How does a small helical protein hold on to a surface that mixes aromatic rings with charges? Rings offer nonpolar area to cover, but tyrosine hydroxyls and charged groups lose their water when buried and need partners in return. That is the problem posed by our target, a DUF1801 domain-containing protein from Aquibium.

The target sequence: MAETFESVDTYLEALPELPRTIMVRIRELIASVAPGAQEAIRYGMPTALLDGASIVYYAAWKRHVGLYPVYRGSPDYEEKIAPWRDWKDTVRFPLETEVPYDVIELIVTAQVARLRQERDPA

The starting binder, a minibinder of 66 residues: MELSEEEKRVRRLLRAMVEEFRERRRSGEESDAELRREALEIASFVIRSAGANDDGLIDYLIRMLQ

Folding the sequences together gives this model.
């Protein structure tokens, strides 16, 4: 019995409709913010890679979708994302709420900027 | 006693983490310490997200990532 997902497509196909809709939208947001990123499954979960480094992992759970790690940022950034921070560097969005895709876009944008700084410190 | 579906999923994810670690270690592009730290961090987030008890899961992962 192997529930290994070899691609983001197969991971998404296995989901119920509600979490699948949310996860597809997150996938699209990441592709929009980072058009050069490569989709991957790492640690059994969807992610997107810039030059081999993960922007963020995103996964569906029983009652929520989680993003991690979501690193700390400026006070203004933290204020905007605070309602969805859960524990340490995790963020979660309950499935039966209106998911704030503008906040997710903000997170993904910050994560991409952080990776580019780490790879090209000047 | 049978594991819940979320506990089964966590155990599958931990096994995938061990396999990912072994594959990336073989490539030699990243240090063992960096790979180990990443896997342990993600595992803690996964256990939390699933609502699973950590009853030795992190200790198991530490042993498998040696």
């Amino acid at each position: 019995m192997a529930e290994t997902f070899e691609s983001v497509d197969t991971y998404l196909e296995a989901l119920p409709e509600l979490p699948r809709t949310i996860m597809v939208r997150i996938r699209e947001l990441i592709a929009s913010v980072a058009p050069g990123a490569q989709e991957a499954i790492r640690y059994g979960m969807p992610t997107a890679l810039l030059d081999g480094a993960s922007i963020v992992y995103y996964a569906a759970w029983k009652r929520h979708v989680g993003l991690y790690p979501v690193y700390r940022g400026s006070p203004d950034y933290e204020e905007k994302i605070a309602p969805w921070r859960d524990w340490k560097d995790t963020v979660r969005f309950p499935l039966e709420t209106e998911v704030p895709y503008d906040v997710i876009e903000l997170i993904v944008t910050a994560q991409v900027a952080r990776l580019r700084q780490e790879r090209d410190p000047a | 006693m049978e594991l819940s579906e979320e506990e089964k999923r966590v155990r599958r994810l931990l096994r995938a983490m061990v396999e990912e670690f072994r594959e990336r270690r073989r490539s030699g592009e990243e240090s063992d310490a960096e790979l180990r730290r990443e896997a342990l961090e993600i595992a803690s987030f996964v256990i939390r997200s699933a609502g699973a008890n950590d009853d030795g899961l992190i200790d198991y992962l530490i042993r498998m990532l040696q």

Nothing here is measured in a laboratory: the structures are computed, and so is the verdict on every replacement.

The binder meets the target with two helices. The first runs past target E3, W61, R42 and Y43, and the second lies across target Y57, Y68, W87 and their neighbours. Each variant is built from the current lead, initially the starting design, and compared with it.

## Position 16

Is A to L at position 16 expected to increase affinity? No change is expected. This first-helix alanine has no lasting contact with the target, while leucine reaches target T4. Touching that loop apparently adds little, and alanine stays.

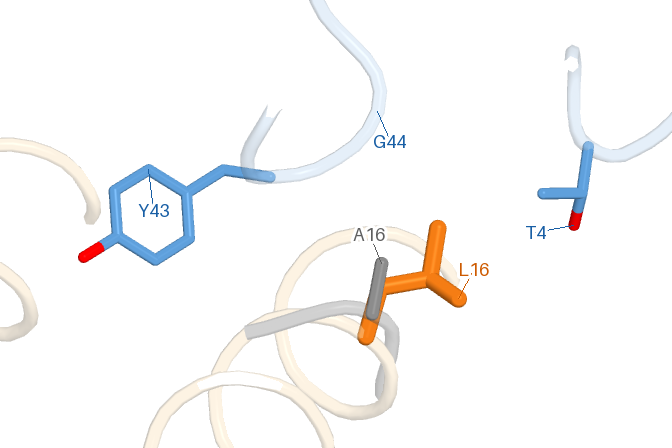
A to L at position 16 near target T4, Y43 and G44, with the old side chain gray, the new one orange and target residues blue. Here and below, any dashes link polar atoms that lie close in one sampled model; only those that persist from model to model count as bonds in the text.

## Position 45

Is F to K at position 45 a gain-of-affinity replacement? No, predicted affinity falls. From the second helix, phenylalanine rests against target Y68, P69, W87, D89 and T90. Lysine loses W87 and T90 and forms no salt bridge with D89. A charged tip probably suits this ring-lined patch poorly, and we keep phenylalanine.

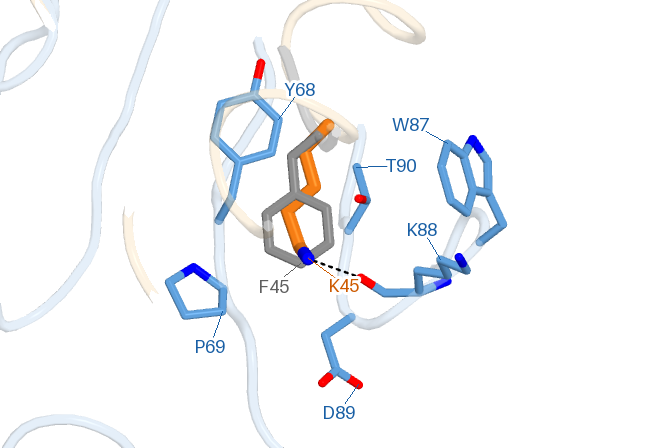
F to K at position 45, with target Y68, P69, W87 and D89.

## Positions 24 and 48

Does R to Y at position 24, with R to I at position 48, improve binding? No, a large regression is predicted. In the lead, binder R24 hydrogen-bonds to target Y43, while binder R48 pairs with target D86 and leans on W87. The variant cannot be placed reliably on the target, so we have no new contacts to read and cannot divide the blame. Both arginines stay.

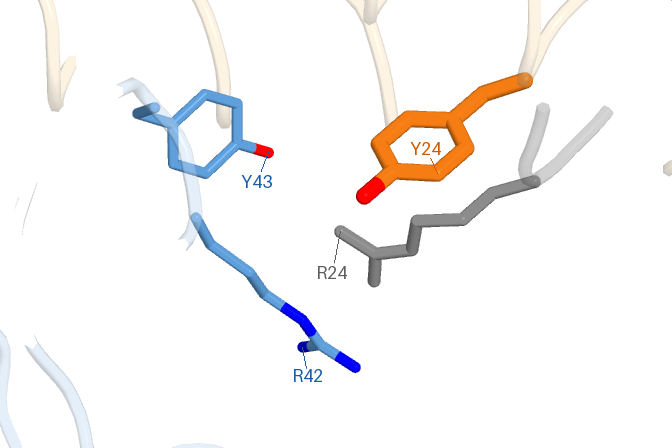
R to Y at position 24, with target R42 and Y43.

## Position 12

How does R to Y at position 12 compare with the current lead? It probably matches it. The first helix gives up a salt bridge to target E3 for contact with target A2, and binder S49 gains a hydrogen bond to target Y68. Either these offset each other or the salt bridge is worth little. The lead stands.

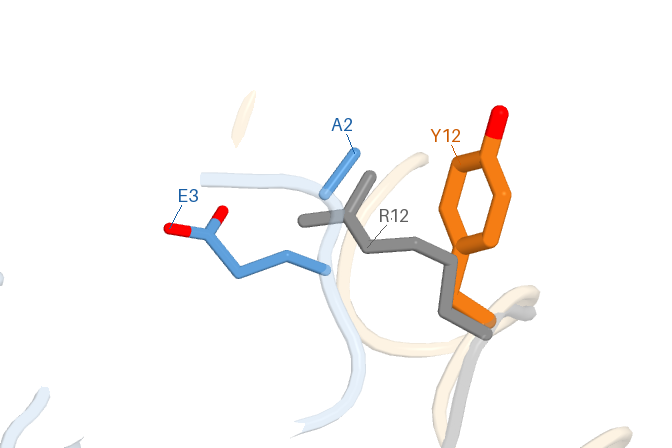
R to Y at position 12, with target A2 and E3.

## Positions 12 and 38

Is the binder improved by R to D at position 12 and E to V at position 38? It appears not; predicted binding worsens. The binder adopts a different pose. Aspartate leaves target E3 for P69 and Y71, near the like charge of D89. Valine, on the second helix, meets target M45 and W61 and cannot make glutamate's hydrogen bonds to Y43 and Y57. Either loss could unseat the binder, and neither replacement is kept.

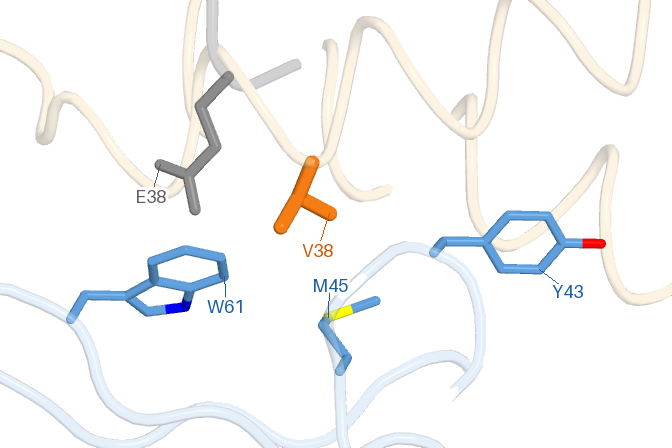
E to V at position 38, the old binder laid onto the new pose, with target Y43, M45 and W61.

## Position 38

Should we expect higher affinity from E to D at position 38? No, it is expected to stay about level. The shorter acid still hydrogen-bonds to target Y43 but no longer to Y57, while binder V10 and A39 pick up contacts with target W61 and Y43. The bond to Y57 therefore seems dispensable here. Glutamate remains.

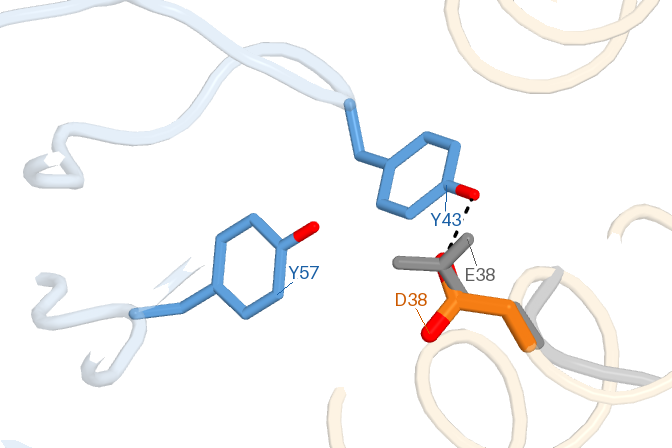
E to D at position 38, with target Y43 and Y57.

## Position 50

Does A to L at position 50 bring a gain in affinity? No, it reduces predicted affinity. Both side chains touch target W61 from the second helix. With leucine, despite some new contacts elsewhere, binder R9 loses its hydrogen bonds to target Y11 and the A60 backbone, and binder R48 loses its salt bridge to target D86. The extra bulk may wedge the partners apart, so alanine stays.

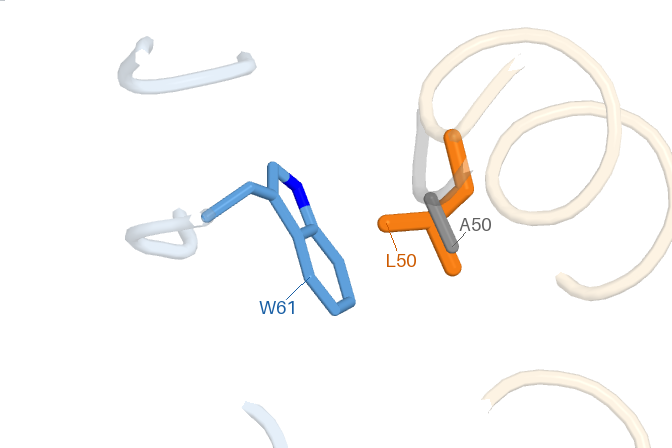
A to L at position 50, with target W61.

## Positions 13 and 20

Do L to K at position 13 and E to D at position 20 represent an improvement? No, the prediction is a severe regression. On the first helix, leucine covers target G44 and W61; lysine keeps W61 and pairs with target E3. Aspartate trades glutamate's salt bridge to target R42 for hydrogen bonds to the Y43 and G44 backbone. Binder R9 also loses target Y11 and W61. The new polar contacts seem not to repay these losses, and the pair is dropped.

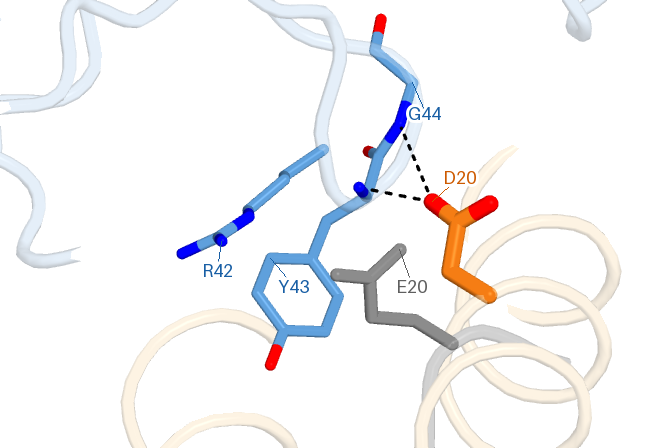
E to D at position 20, with target R42, Y43 and G44.

## Positions 9 and 45

How does a variant with R to Q at position 9 and F to L at position 45 fare? It probably outperforms the current lead. Glutamine, on the first helix, keeps the hydrogen bond to the target's A60 backbone and the contact with W61, but loses Y11. Leucine touches the same target residues as phenylalanine, including those lysine lost, so a ring seems unnecessary.

Elsewhere, binder V10 reaches target W61, binder L13 moves to target M45, and binder E41 hydrogen-bonds to target Y71, although the salt bridge to target D86 goes. We cannot credit either replacement alone, and both enter the new lead.

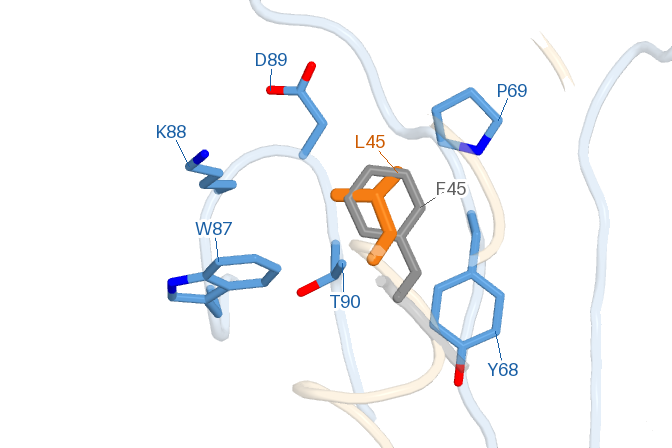
F to L at position 45, with target Y68, P69, W87 and T90.

## Positions 10 and 49

Is the binder helped by V to W at position 10 and S to I at position 49? It appears not; predicted binding is much worse. In the lead, valine touches target W61, while serine sits against target Y68 and T90 and hydrogen-bonds to D86. No trustworthy arrangement emerges for the variant. Crowding or the lost hydroxyl could be responsible, and we keep neither replacement.

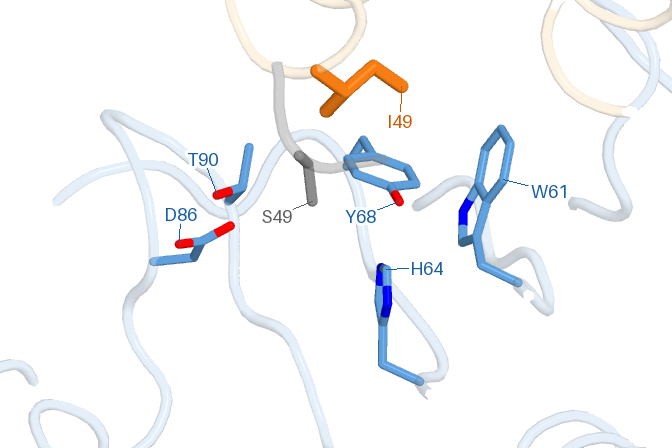
S to I at position 49, the variant laid onto the earlier design's pose, with target H64, Y68, D86 and T90.

## Position 13

Is L to R at position 13 expected to raise affinity? No, a large decrease is expected. Arginine gives up leucine's contact with target M45, touching W61 and hydrogen-bonding to Y11 instead. This replacement comes alone, and it echoes the earlier lysine variant: a positive charge probably fits badly in this nonpolar spot, even with a polar partner. Leucine stays.

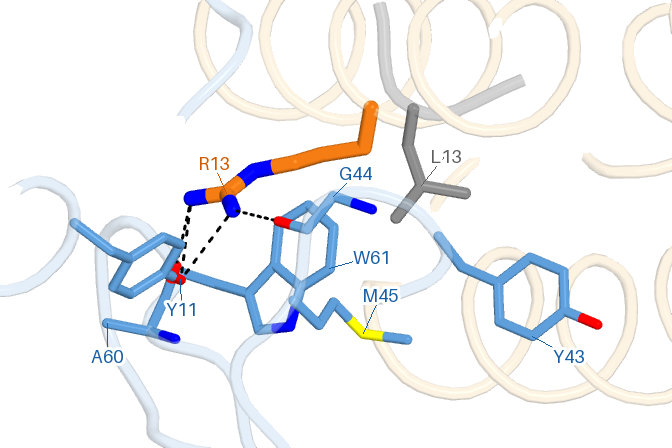
L to R at position 13, with target Y11, M45 and W61.

## Position 50 again

Is A to W at position 50 a gain-of-affinity replacement? No, predicted affinity drops sharply. Tryptophan keeps alanine's contact with target W61 and adds H64, so the contacts alone do not explain the drop. Together with the leucine result, it suggests there is little room here. Alanine is retained.

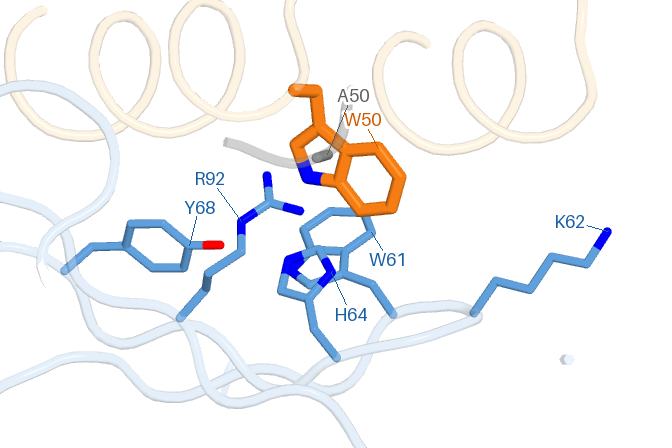
A to W at position 50, with target W61 and H64.

## Positions 15, 38 and 41

Does combining R to Y at position 15, E to V at position 38 and E to L at position 41 improve binding? No, a major regression is predicted. Tyrosine forfeits the first helix's salt bridge from position 15 to target E3. Valine touches target Y43 and Y57 without hydrogen-bonding to them, and leucine exchanges a hydrogen bond to target Y71 for contact with M45 and Y68.

The pose shifts, and binder Q9 and L13 lose their hold on target A60 and M45. Polar groups may be what keeps the helices in register, though we cannot say which matters most. The lead is unchanged.

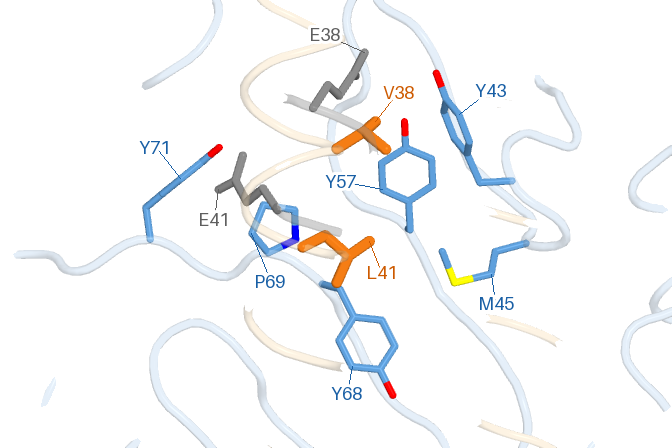
E to L at position 41 and E to V at position 38, with target Y43, Y57, Y68 and Y71.

## Positions 13 and 48

How do L to I at position 13 and R to H at position 48 measure up against the current lead? They probably outperform it. Isoleucine keeps target M45 and adds W61, while histidine, like arginine, lies against target W87. Binder E6 and A16 gain contacts with target W61 and Y43, and binder S49 exchanges its hydrogen bond to target D86 for one to Y68. Fuller nonpolar coverage is a plausible cause, but the replacements are not separated, and both are carried forward.

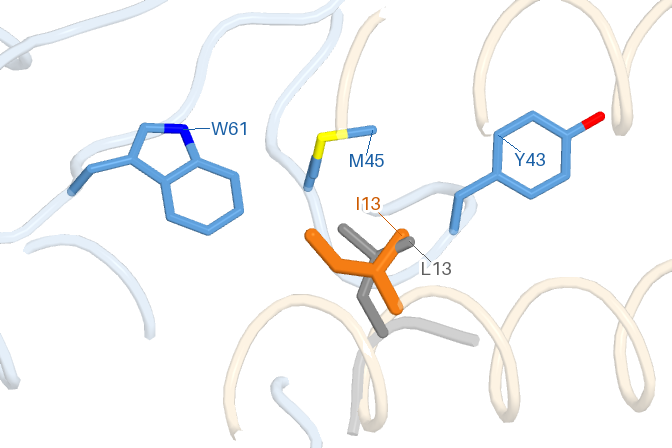
L to I at position 13, with target Y43, M45 and W61.

## Position 49

Is the binder improved by S to D at position 49? It appears so, by prediction. Serine hydrogen-bonds to target H64 and Y68 and, through the backbone, to R92. Aspartate keeps the bonds to H64 and Y68, touches T90 and forms a salt bridge with R92. That pairing likely outweighs the like charge of nearby target D86, and this variant becomes the lead.

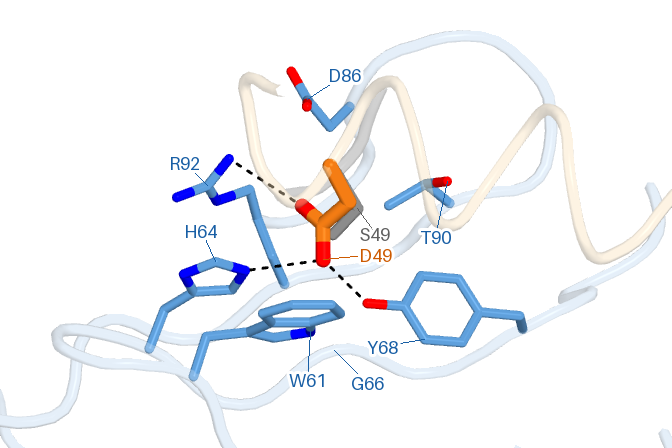
S to D at position 49, with target H64, Y68, D86 and R92.

## Positions 6, 19 and 52

Are E to D at position 6, E to R at position 19 and A to L at position 52 expected to increase affinity? Yes, an increase is expected. Early in the first helix, aspartate keeps glutamate's contacts with target W61 and K62 and adds a hydrogen bond to the K62 backbone. Arginine only grazes target E3 and T4, and position 52, in a loop, stays clear of the target. Binder Q9 also gains a hydrogen bond to target Y11. The added bonds may explain the gain, but no replacement is isolated, and all are kept.

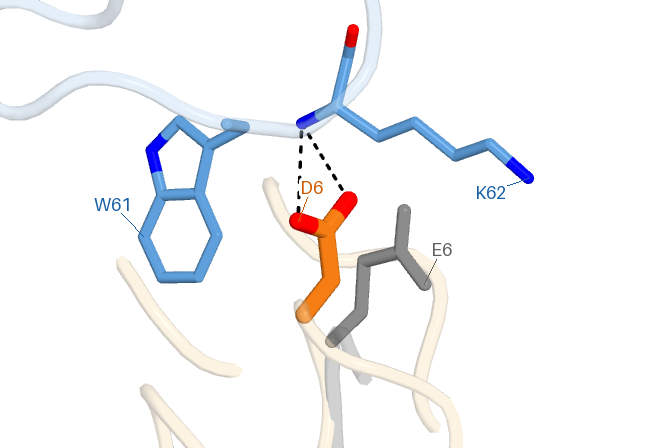
E to D at position 6, with target W61 and K62.

## What the target wants

That last variant is the best overall, predicted to bind far better than the start and with a confidently modelled interface.

Its sequence: MELSEDEKQVRRILRAMVREFRERRRSGEESDAELRREALEIASLVIHDAGLNDDGLIDYLIRMLQ

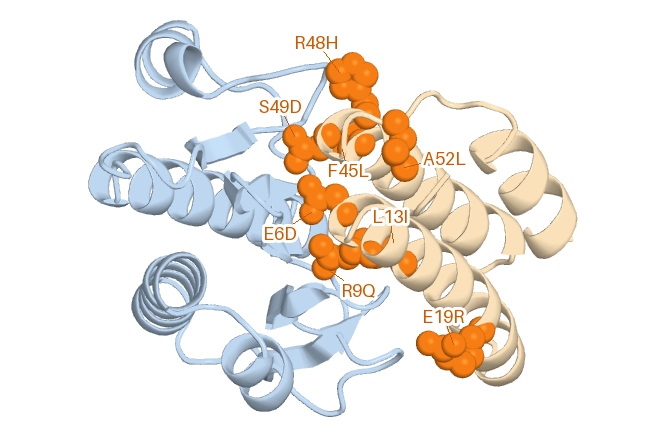
The whole final complex, with the target pale blue, the binder pale orange and side chains that differ from the start as orange spheres.

The predictions favor moderately sized nonpolar side chains in the middle of the interface: binder V10, I13 and V46 around target W61 and M45, and binder L45 against target Y68, P69 and W87, with binder H48 also on W87. Position 50, beside target W61, does best as a small alanine.

Around this core they favor well-placed polar groups. The clearest case is binder D49, which meets target H64, Y68 and R92. The best design also has D6 and Q9 bonding to the target backbone, and acids at 20, 38 and 41 bonding to target Y43, Y57 and Y71, though their separate worth is less certain.

The predictions argue against a positive charge at 13 or 45 and against bulk at 50. More tentatively, since these come only in combinations, they argue against replacing the polar side chains at 38, 41 and 49 with nonpolar ones.